The surface that this nanobody covers on elongation factor 1-beta, from a Thermoproteota archaeon, is built from β-strands. Leucines and a methionine offer nonpolar contact, while acidic side chains, asparagines and arginines offer partners for hydrogen bonds and salt bridges.

Target sequence: MGSVLMEIRVLLEVETDHEKVLESIRDSLSVSNAELLDFNKVPIAFGIEALNLLIRAPEEEEITTKVLDGIKNVEGVSSVEIGRTSRM

Starting nanobody: QVQLVETGGGLVQPGGSLRLSCAASGFTVSDYAIGWARQVPGKGLEWVSYILTSGNTVYQDSVKGRFTISRDNAKSTVYLQMNSLKPEDTAVYYCATTGLWDEEDPTGSSWGQGTQVTVSS

This is the structural model for those sequences.
């Protein structure tokens, strides 16, 4: 029925292969029936990069928590922060 | 400094059309997903459409086939062509980018001021 669009920032551990992290993030999202629509990578500080993610997920109870927790557990992720969310 | 300016809103009859423009400055528009969200009275904020860094587009189900998002990189502008407008499309429409938000002001720096669209007889 409904969907929610989430913007999530993921900080990577130093010298982390962002492509492997993205693959693992996609796997984690599929468990919640969520989809990574787009991303961009930005430098934050010396040796530290962030991934800005645009995620579409079903509008379900606790979906934000499930998505955030799944991403936090991905190897190479040092922190996860949610930004804007919007209903579909 | 990042800046987004929406224009093109107005009053239109059901079945009519409007074209919204989002003029962007301070960043390269093709490097970010950019799109439109709307504040519908009584429903909170909902996203409408995004054009992705790939150039692919996504739409909310209720607007598919009626709305078309596009990007003109040379003009740093994103457009939303809205056709077959319905009263339920009435909202304030905001242009937004992913990844350009301030954690201390999540409602501020990566949104424009919004443009009102009113669809009414």
């Amino acid at each position: 029925m409904g969907s929610v669009l989430m913007e999530i920032r993921v900080l990577l551990e130093v010298e982390t292969d962002h492509e492997k992290v993205l693959e693992s993030i996609r796997d984690s999202l599929s468990v919640s029936n969520a989809e990574l629509l787009d991303f961009n990578k930005v430098p934050i500080a010396f040796g530290i990069e962030a991934l800005n993610l645009l995620i579409r997920a079903p509008e379900e109870e606790e979906i934000t928590t499930k998505v955030l927790d799944g991403i936090k557990n991905v190897e190479g992720v040092s922190s996860v922060e949610i930004g804007r969310t919007s209903r579909m | 400094q990042v800046q987004l300016v929406e224009t093109g809103g107005g009053l239109v009859q059901p079945g009519g059309s409007l074209r919204l423009s989002c003029a962007a400055s301070g960043f390269t528009v093709s490097d970010y997903a950019i799109g439109w969200a709307r504040q519908v009275p009584g429903k909170g904020l909902e996203w409408v459409s995004y054009i992705l860094t790939s150039g692919n587009t996504v739409y909310q189900d209720s607007v598919k086939g009626r709305f078309t998002i596009s990007r003109d990189n040379a003009k740093s502008t994103v457009y939303l062509q809205m056709n077959s407008l319905k009263p339920e499309d009435t909202a304030v429409y905001y242009c937004a980018t992913t990844g350009l938000w301030d954690e201390e002001d999540p409602t501020g720096s990566s949104w424009g001021q919004g443009t009102q669209v009113t669809v009414s007889s």

All structures and binding effects described here are computed, and none has been measured. Residues are numbered sequentially along each chain, not by an antibody scheme.

In the starting model, the binder's framework Trp47 lies against target Leu5, Ser86 and Met88. In CDR2, Tyr50 covers target Leu5 and Leu54, Leu52 meets Leu37 and Asp38, and Thr53 hydrogen-bonds to that aspartate. CDR3 sets Thr98 against target Glu7 and Leu54, and Trp101 across Glu7, Ile8, Arg9 and Gly83. This design is the first running best.

The first candidate, Y32K/W101F, is expected to be a weaker binder. Before the edits, Tyr32 in CDR1 rests on target Asn40 and Trp101 spreads its indole over the patch around target Arg9. Afterwards the nanobody cannot be placed reliably. Less aromatic surface is a plausible cause, although the two edits cannot be judged separately.

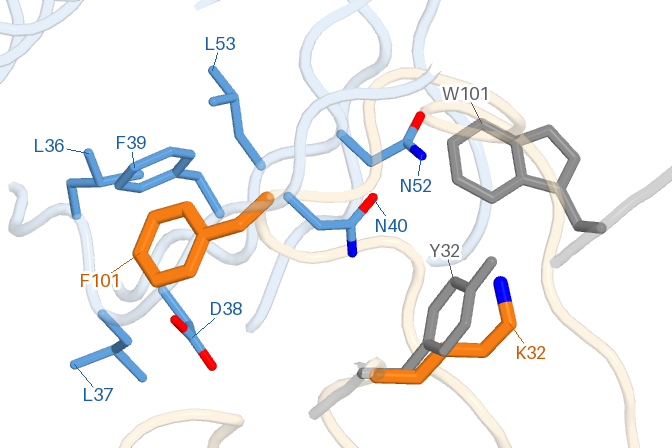
Y32K/W101F is laid onto the earlier pose near target Asp38, Asn40 and Asn52, with old side chains gray, new ones orange and target residues blue. The close-ups each come from a single predicted structure, whose polar contacts are dashed; the text follows the consensus of the predictions, so the two can differ.

With L52V/G99Q, predicted binding is reduced. Valine shortens the CDR2 side chain that reaches target Leu37 and Asp38, while glutamine adds a polar side chain to a CDR3 glycine whose backbone bonds to target Arg9. No dependable model of the complex emerges to show which change matters.

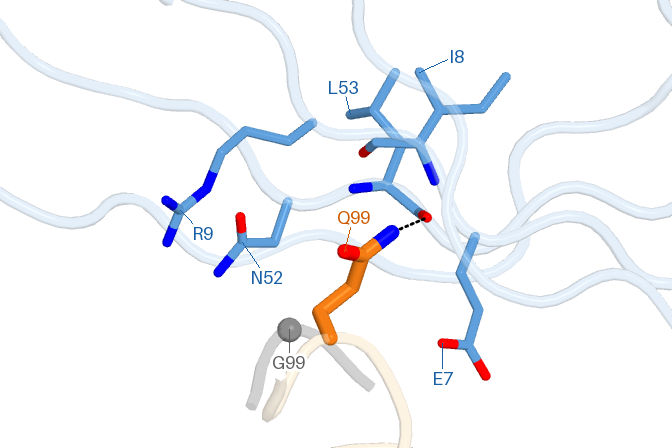
G99Q is shown beside target Glu7, Arg9 and Asn52.

Y59N leaves predicted binding essentially unchanged, and the starting design remains the running best. Tyrosine and asparagine at this CDR2 position both merely graze target Met88, which suggests that the ring contributes little to the interface.

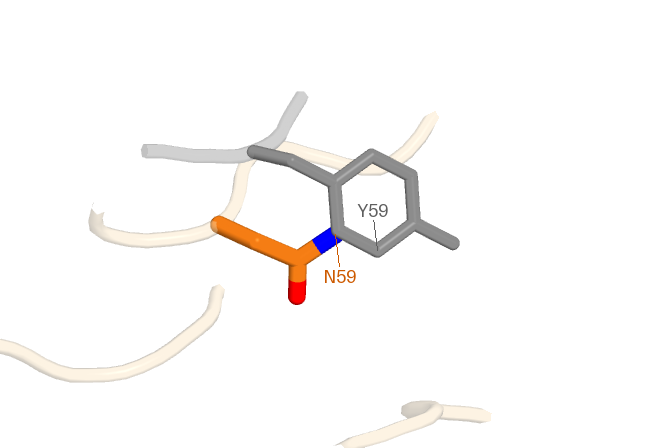
Y59N is shown with no target residue near enough to draw.

L52I is computed to be unfavorable. Leucine sits against target Leu37 and Asp38, whereas the isoleucine candidate has no well-defined placement. The two residues match in size and are similarly nonpolar, but isoleucine branches next to the backbone, so this position appears to be sensitive to shape.

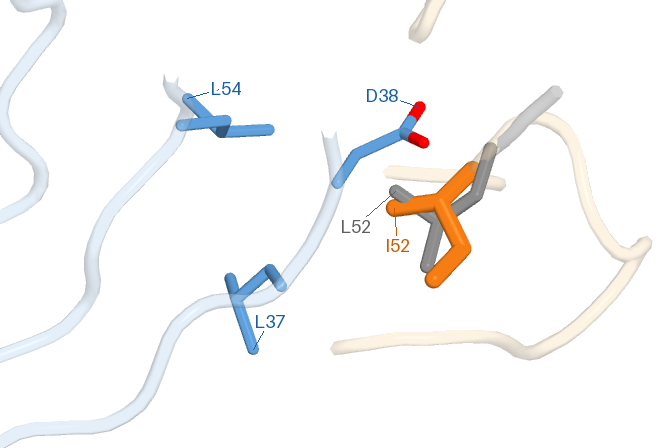
L52I is shown with target Leu37, Asp38 and Leu54.

Y50L brings a large predicted gain and becomes the running best. The tyrosine lay against target Leu5 and Leu54, yet the leucine only brushes Leu5 and Met88. Elsewhere, binder Glu46 gains a salt bridge to target Arg87 and binder Val58 settles on Met88, while the bond from Gly99 to target Arg9 disappears. Removing the bulky ring may let the neighboring framework and CDR2 seat better, so that the benefit arises away from the edited residue.

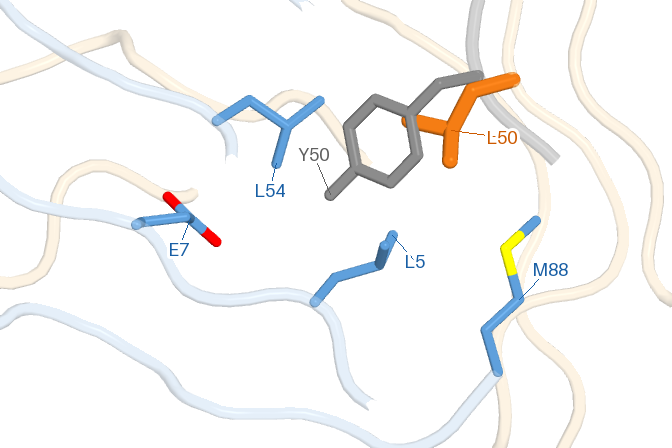
Y50L is shown among target Leu5, Glu7, Leu54 and Met88.

Made on this new background, L50I/L52K is expected to reduce affinity sharply. Ile50 contacts target Leu5 and Leu54, and Lys52 stays against target Leu37 and Asp38 while adding a hydrogen bond to the Leu37 backbone. These contacts look reasonable and do not explain the loss. Even a lysine beside an aspartate is no assurance of a better design.

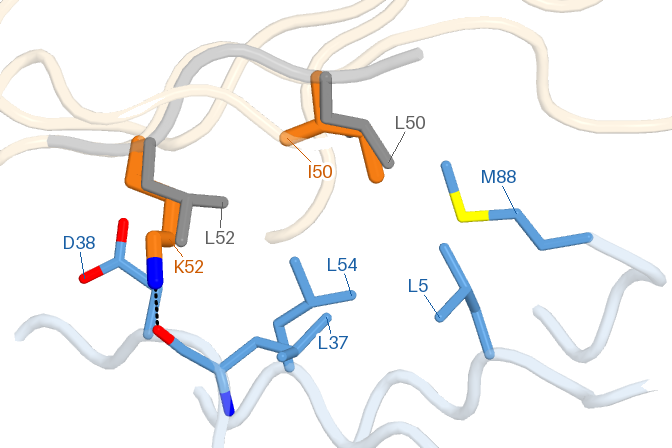
L50I/L52K is shown with target Leu5, Leu37, Asp38, Leu54 and Met88.

For T98N/W101T, the predicted loss is large. In the running best, Thr98 lies on target Glu7 and Leu54, and Trp101 on target Arg9, Glu81 and Gly83. Asparagine lacks threonine's methyl group, and threonine cannot span the area of an indole. The pair probably strips CDR3 of useful packing, though its new contacts are too uncertain to read.

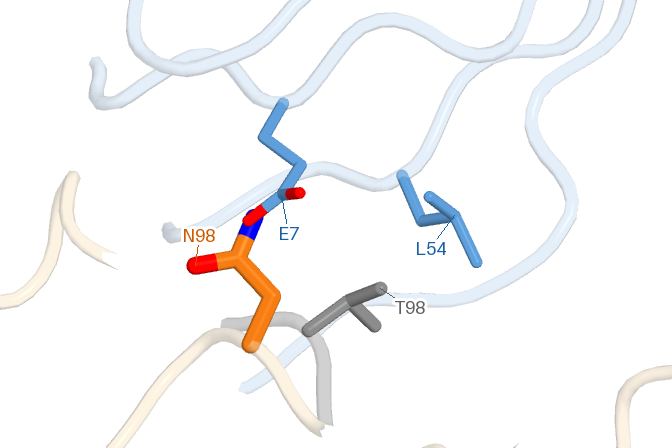
T98N is overlaid on the earlier pose beside target Glu7 and Leu54.

The candidate L50Y/T98Q is expected to be a much weaker binder. It restores the tyrosine near target Leu5 and puts a longer polar side chain where Thr98 meets target Glu7 and Leu54, leaving no trustworthy pose. Reversing Y50L probably accounts for some of the loss, so the cost of glutamine itself is unknown.

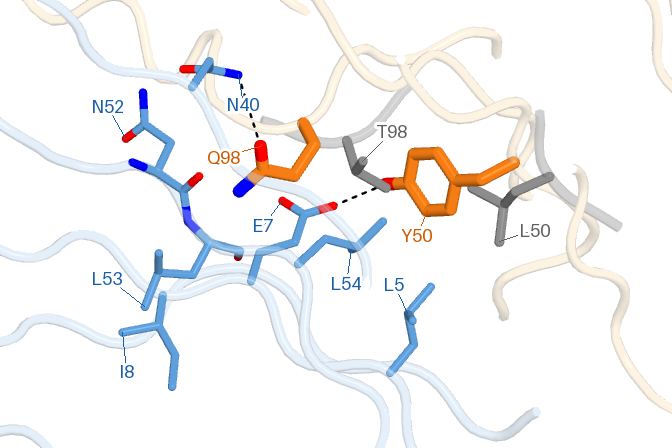
L50Y/T98Q is shown with target Leu5, Glu7, Asn52 and Leu54.

L52Y/T97P is computed to be strongly unfavorable. A large ring replaces the leucine on target Leu37 and Asp38, and proline replaces a CDR3 threonine in light contact with target Arg84. The complex cannot be modelled with confidence. Crowding by the ring, a backbone constrained by proline, or both could be responsible.

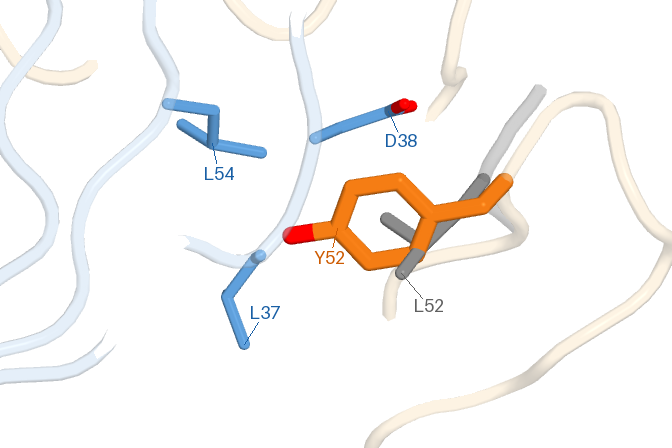
L52Y is laid onto the earlier pose near target Leu37, Asp38 and Leu54.

Predicted binding is greatly reduced by L50E. The binder's leucine lies at the edge of target Leu5 and Met88, and the glutamate candidate finds no reliable position on the target. A carboxylate is costly to remove from water, and these nonpolar neighbors would probably offer it little in return.

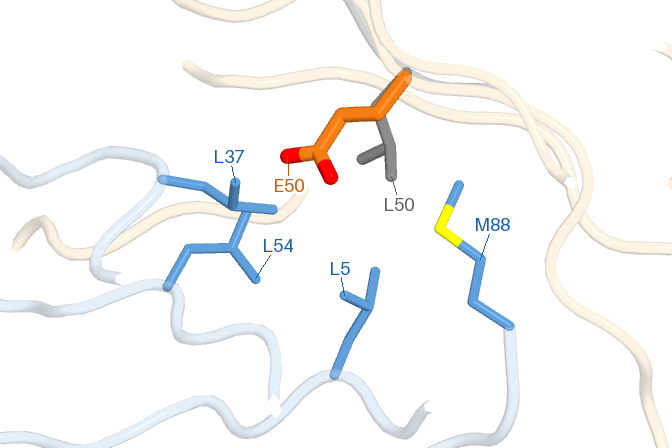
L50E is superimposed on the earlier pose among target Leu5, Leu37, Leu54 and Met88.

Y32F/G99L is expected to enhance affinity, and both edits join Y50L in the running best. Residue 32 only skims target Asn40, with or without its hydroxyl. The visible change is in CDR3, where Gly99 had been making backbone hydrogen bonds to target Glu7 and Asn52. Leu99 instead nestles among target Asp38, Phe39, Asn52, Leu53 and Leu54, and its backbone bonds to Asn40. Filling this space is the likelier source of the gain, but neither edit is tested alone.

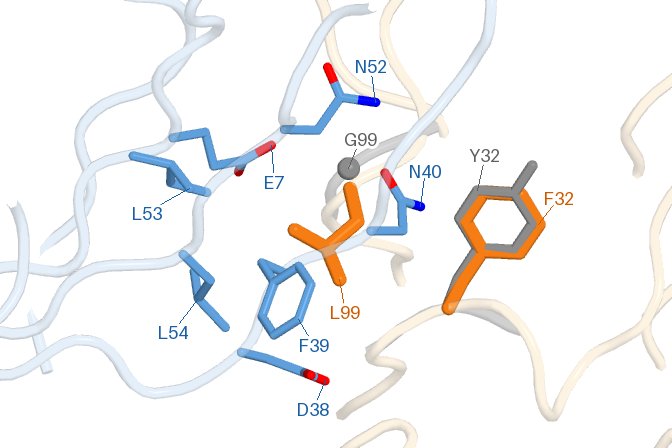
Y32F/G99L is shown with target Asp38, Phe39, Asn40, Asn52, Leu53 and Leu54.

With S109E, predicted binding is improved, and the edit is carried forward. Ser109 in CDR3 had a hydrogen bond to target Arg84, whereas Glu109 makes no lasting contact with the target. Meanwhile binder Leu50 closes onto target Leu5. The benefit may come indirectly through the seating of the binder, since the model shows no salt bridge from the new glutamate.

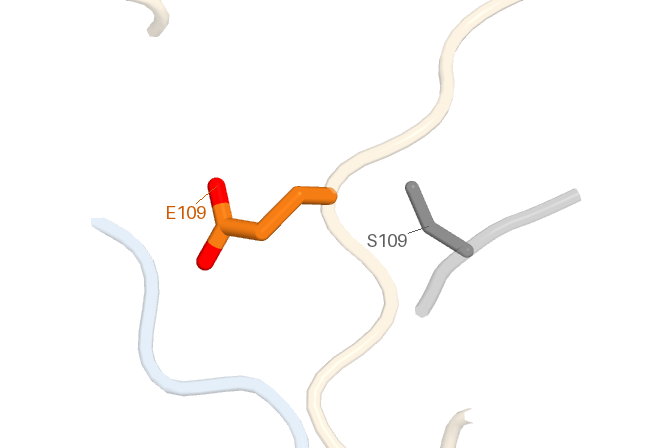
S109E is shown with the old binder laid onto the new pose and no target residue close enough to draw.

T107G gives a predicted loss. Thr107 lightly touches target Gly83 and Arg84, and glycine keeps only the touch on Arg84. The adjacent binder Pro106 loses its backbone hydrogen bond to the Arg84 backbone, and Leu50 eases off target Leu5. Glycine may make this part of CDR3 too flexible to hold its alignment.

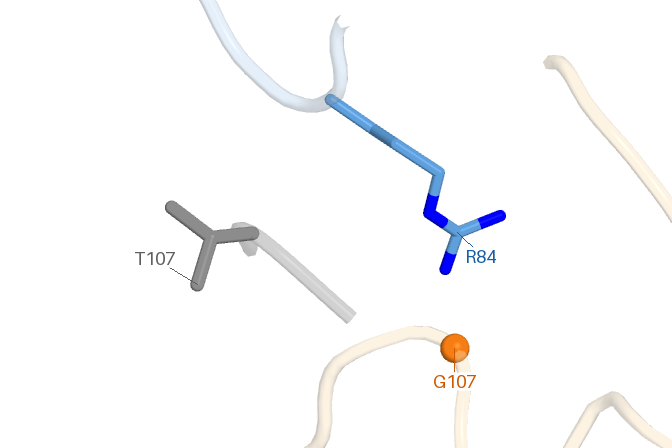
T107G is shown beside target Arg84, with the old binder laid onto the new pose.

At the neighboring position, G108F is computed to be unfavorable. Glycine sits just within reach of target Arg84, but the phenyl ring finds no steady partner. The Pro106 backbone bond is lost again, along with the packing of binder Glu46 on target Arg87 and of Leu50 on target Leu5. The loop may depend on glycine's small size or unusual backbone angles here.

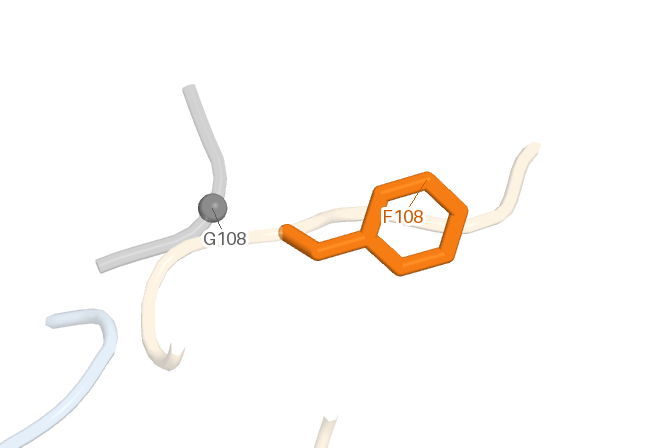
G108F is shown without target residues, none being within drawing range.

V58I/E104D is expected to reduce affinity. Ile58 in CDR2 retains valine's contact with target Met88 and also reaches Leu37, while binder residue 104 has no persistent target contact in either form. Leu50, however, loses its packing on target Leu5. The extra methyl group may disturb the fit nearby, though an effect of Asp104 on CDR3 cannot be excluded.

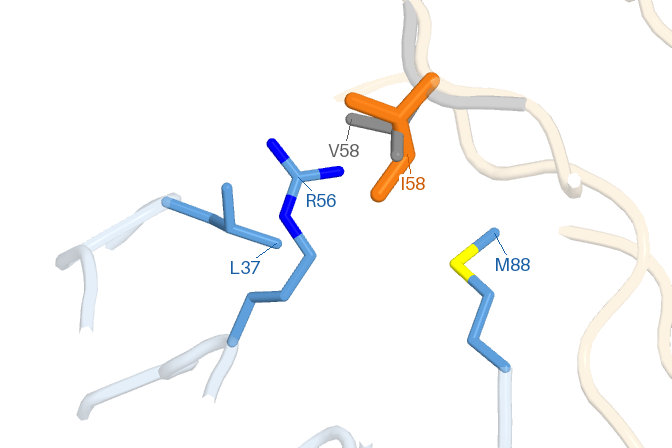
V58I is shown with target Leu37, Arg56 and Met88.

The combination V58I/T107G produces a large predicted loss. Ile58 remains on target Met88, Gly107 makes glancing contacts with target Glu7, Gly83 and Arg84, and Trp101 gains target Asn52. Against this, Trp47 and Leu50 lose their packing on target Ser86 and Leu5 respectively, and the Pro106 backbone bond breaks. The loss exceeds that of T107G alone, suggesting that isoleucine adds a cost in this setting.

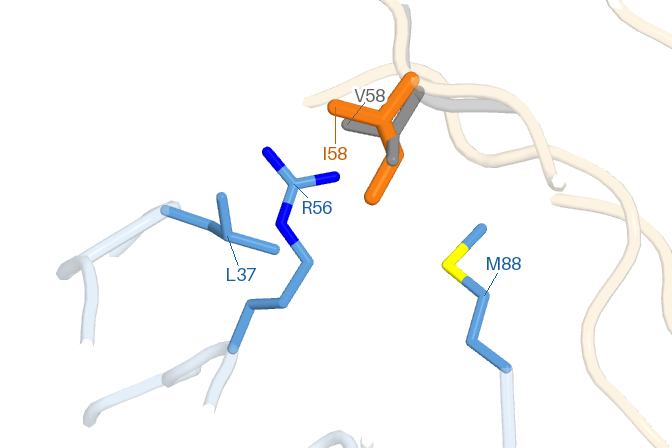
The V58I edit of V58I/T107G is shown near target Leu37, Arg56 and Met88.

W101Q is expected to make a far weaker binder. The tryptophan covers target Ile8, Arg9, Glu81 and Gly83, and without it the binding arrangement is uncertain. This single edit isolates a position that earlier changed only in pairs. A broad, flat ring can lie along the carbon chains of charged residues and over an exposed glycine, which may explain why candidates with phenylalanine, threonine or glutamine here all fall behind.

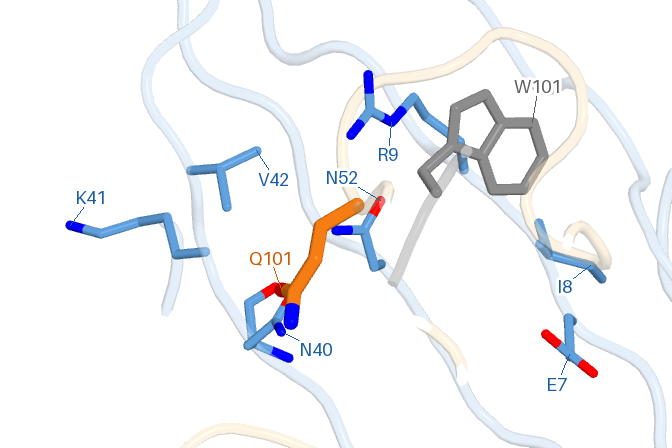
W101Q is overlaid on the earlier pose with target Glu7, Ile8, Arg9, Asn40 and Asn52.

With A33Y/L52M, predicted binding is greatly reduced. Ala33 in CDR1 scarcely reaches target Asp38 and Leu54, whereas tyrosine presses on both and hydrogen-bonds to Asp38. Met52 keeps the leucine's partners, and binder Val58, Tyr59 and Trp101 gain contacts with target Leu37, Arg56 and Glu7 respectively. Yet Thr53 loses its backbone bond to target Asp38, and Trp47 and Leu50 loosen from target Ser86 and Leu5. The new contacts may come at the expense of better ones, although neither edit can be singled out.

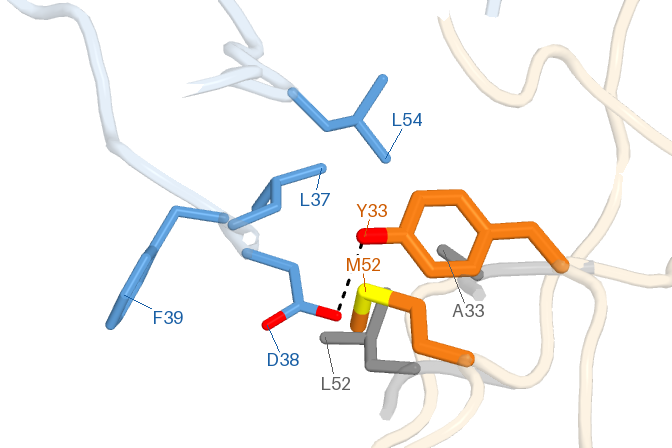
A33Y/L52M is shown with target Leu37, Asp38, Phe39 and Leu54.

The best design overall carries Y32F/Y50L/G99L/S109E. It is expected to be a much stronger binder than the starting nanobody, and its interface is modelled with confidence.

Final sequence: QVQLVETGGGLVQPGGSLRLSCAASGFTVSDFAIGWARQVPGKGLEWVSLILTSGNTVYQDSVKGRFTISRDNAKSTVYLQMNSLKPEDTAVYYCATTLLWDEEDPTGESWGQGTQVTVSS

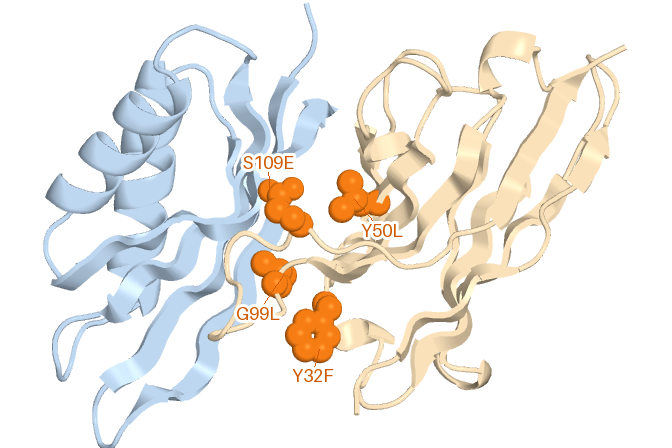
The whole final complex is shown with the target pale blue, the binder pale orange and the side chains that differ from the start as orange spheres.

On this target, the predictions favor nonpolar side chains of closely matched size and shape. The patch formed by target Leu5 and Met88 takes binder Trp47 and Leu50, with Val58 and Gln60 also on the methionine. Leucine is preferred to tyrosine or glutamate at binder position 50, and to isoleucine at 52, beside target Leu37 and Asp38. In CDR3, the favored arrangement has Thr98 over target Glu7 and Leu54, Leu99 between the target stretches around Phe39 and Leu53, and a full tryptophan ring at 101 against target Arg9 and Gly83.

Polar contacts surround this packing in the final model. Binder Glu46 and Glu103 form salt bridges with target Arg87 and Arg9 respectively, and Thr53 hydrogen-bonds to target Asp38. The backbones of binder Trp47 and Pro106 pair with those of target Arg87 and Arg84, while glutamate is favored at binder position 109 despite having no steady partner. The predictions argue against a buried charge at binder position 50, a smaller side chain at 101, and edits at 107 or 108 that disturb the backbone pairing. They also discourage adding contacts when the established ones around target Leu5, Asp38 and Arg84 are given up in exchange.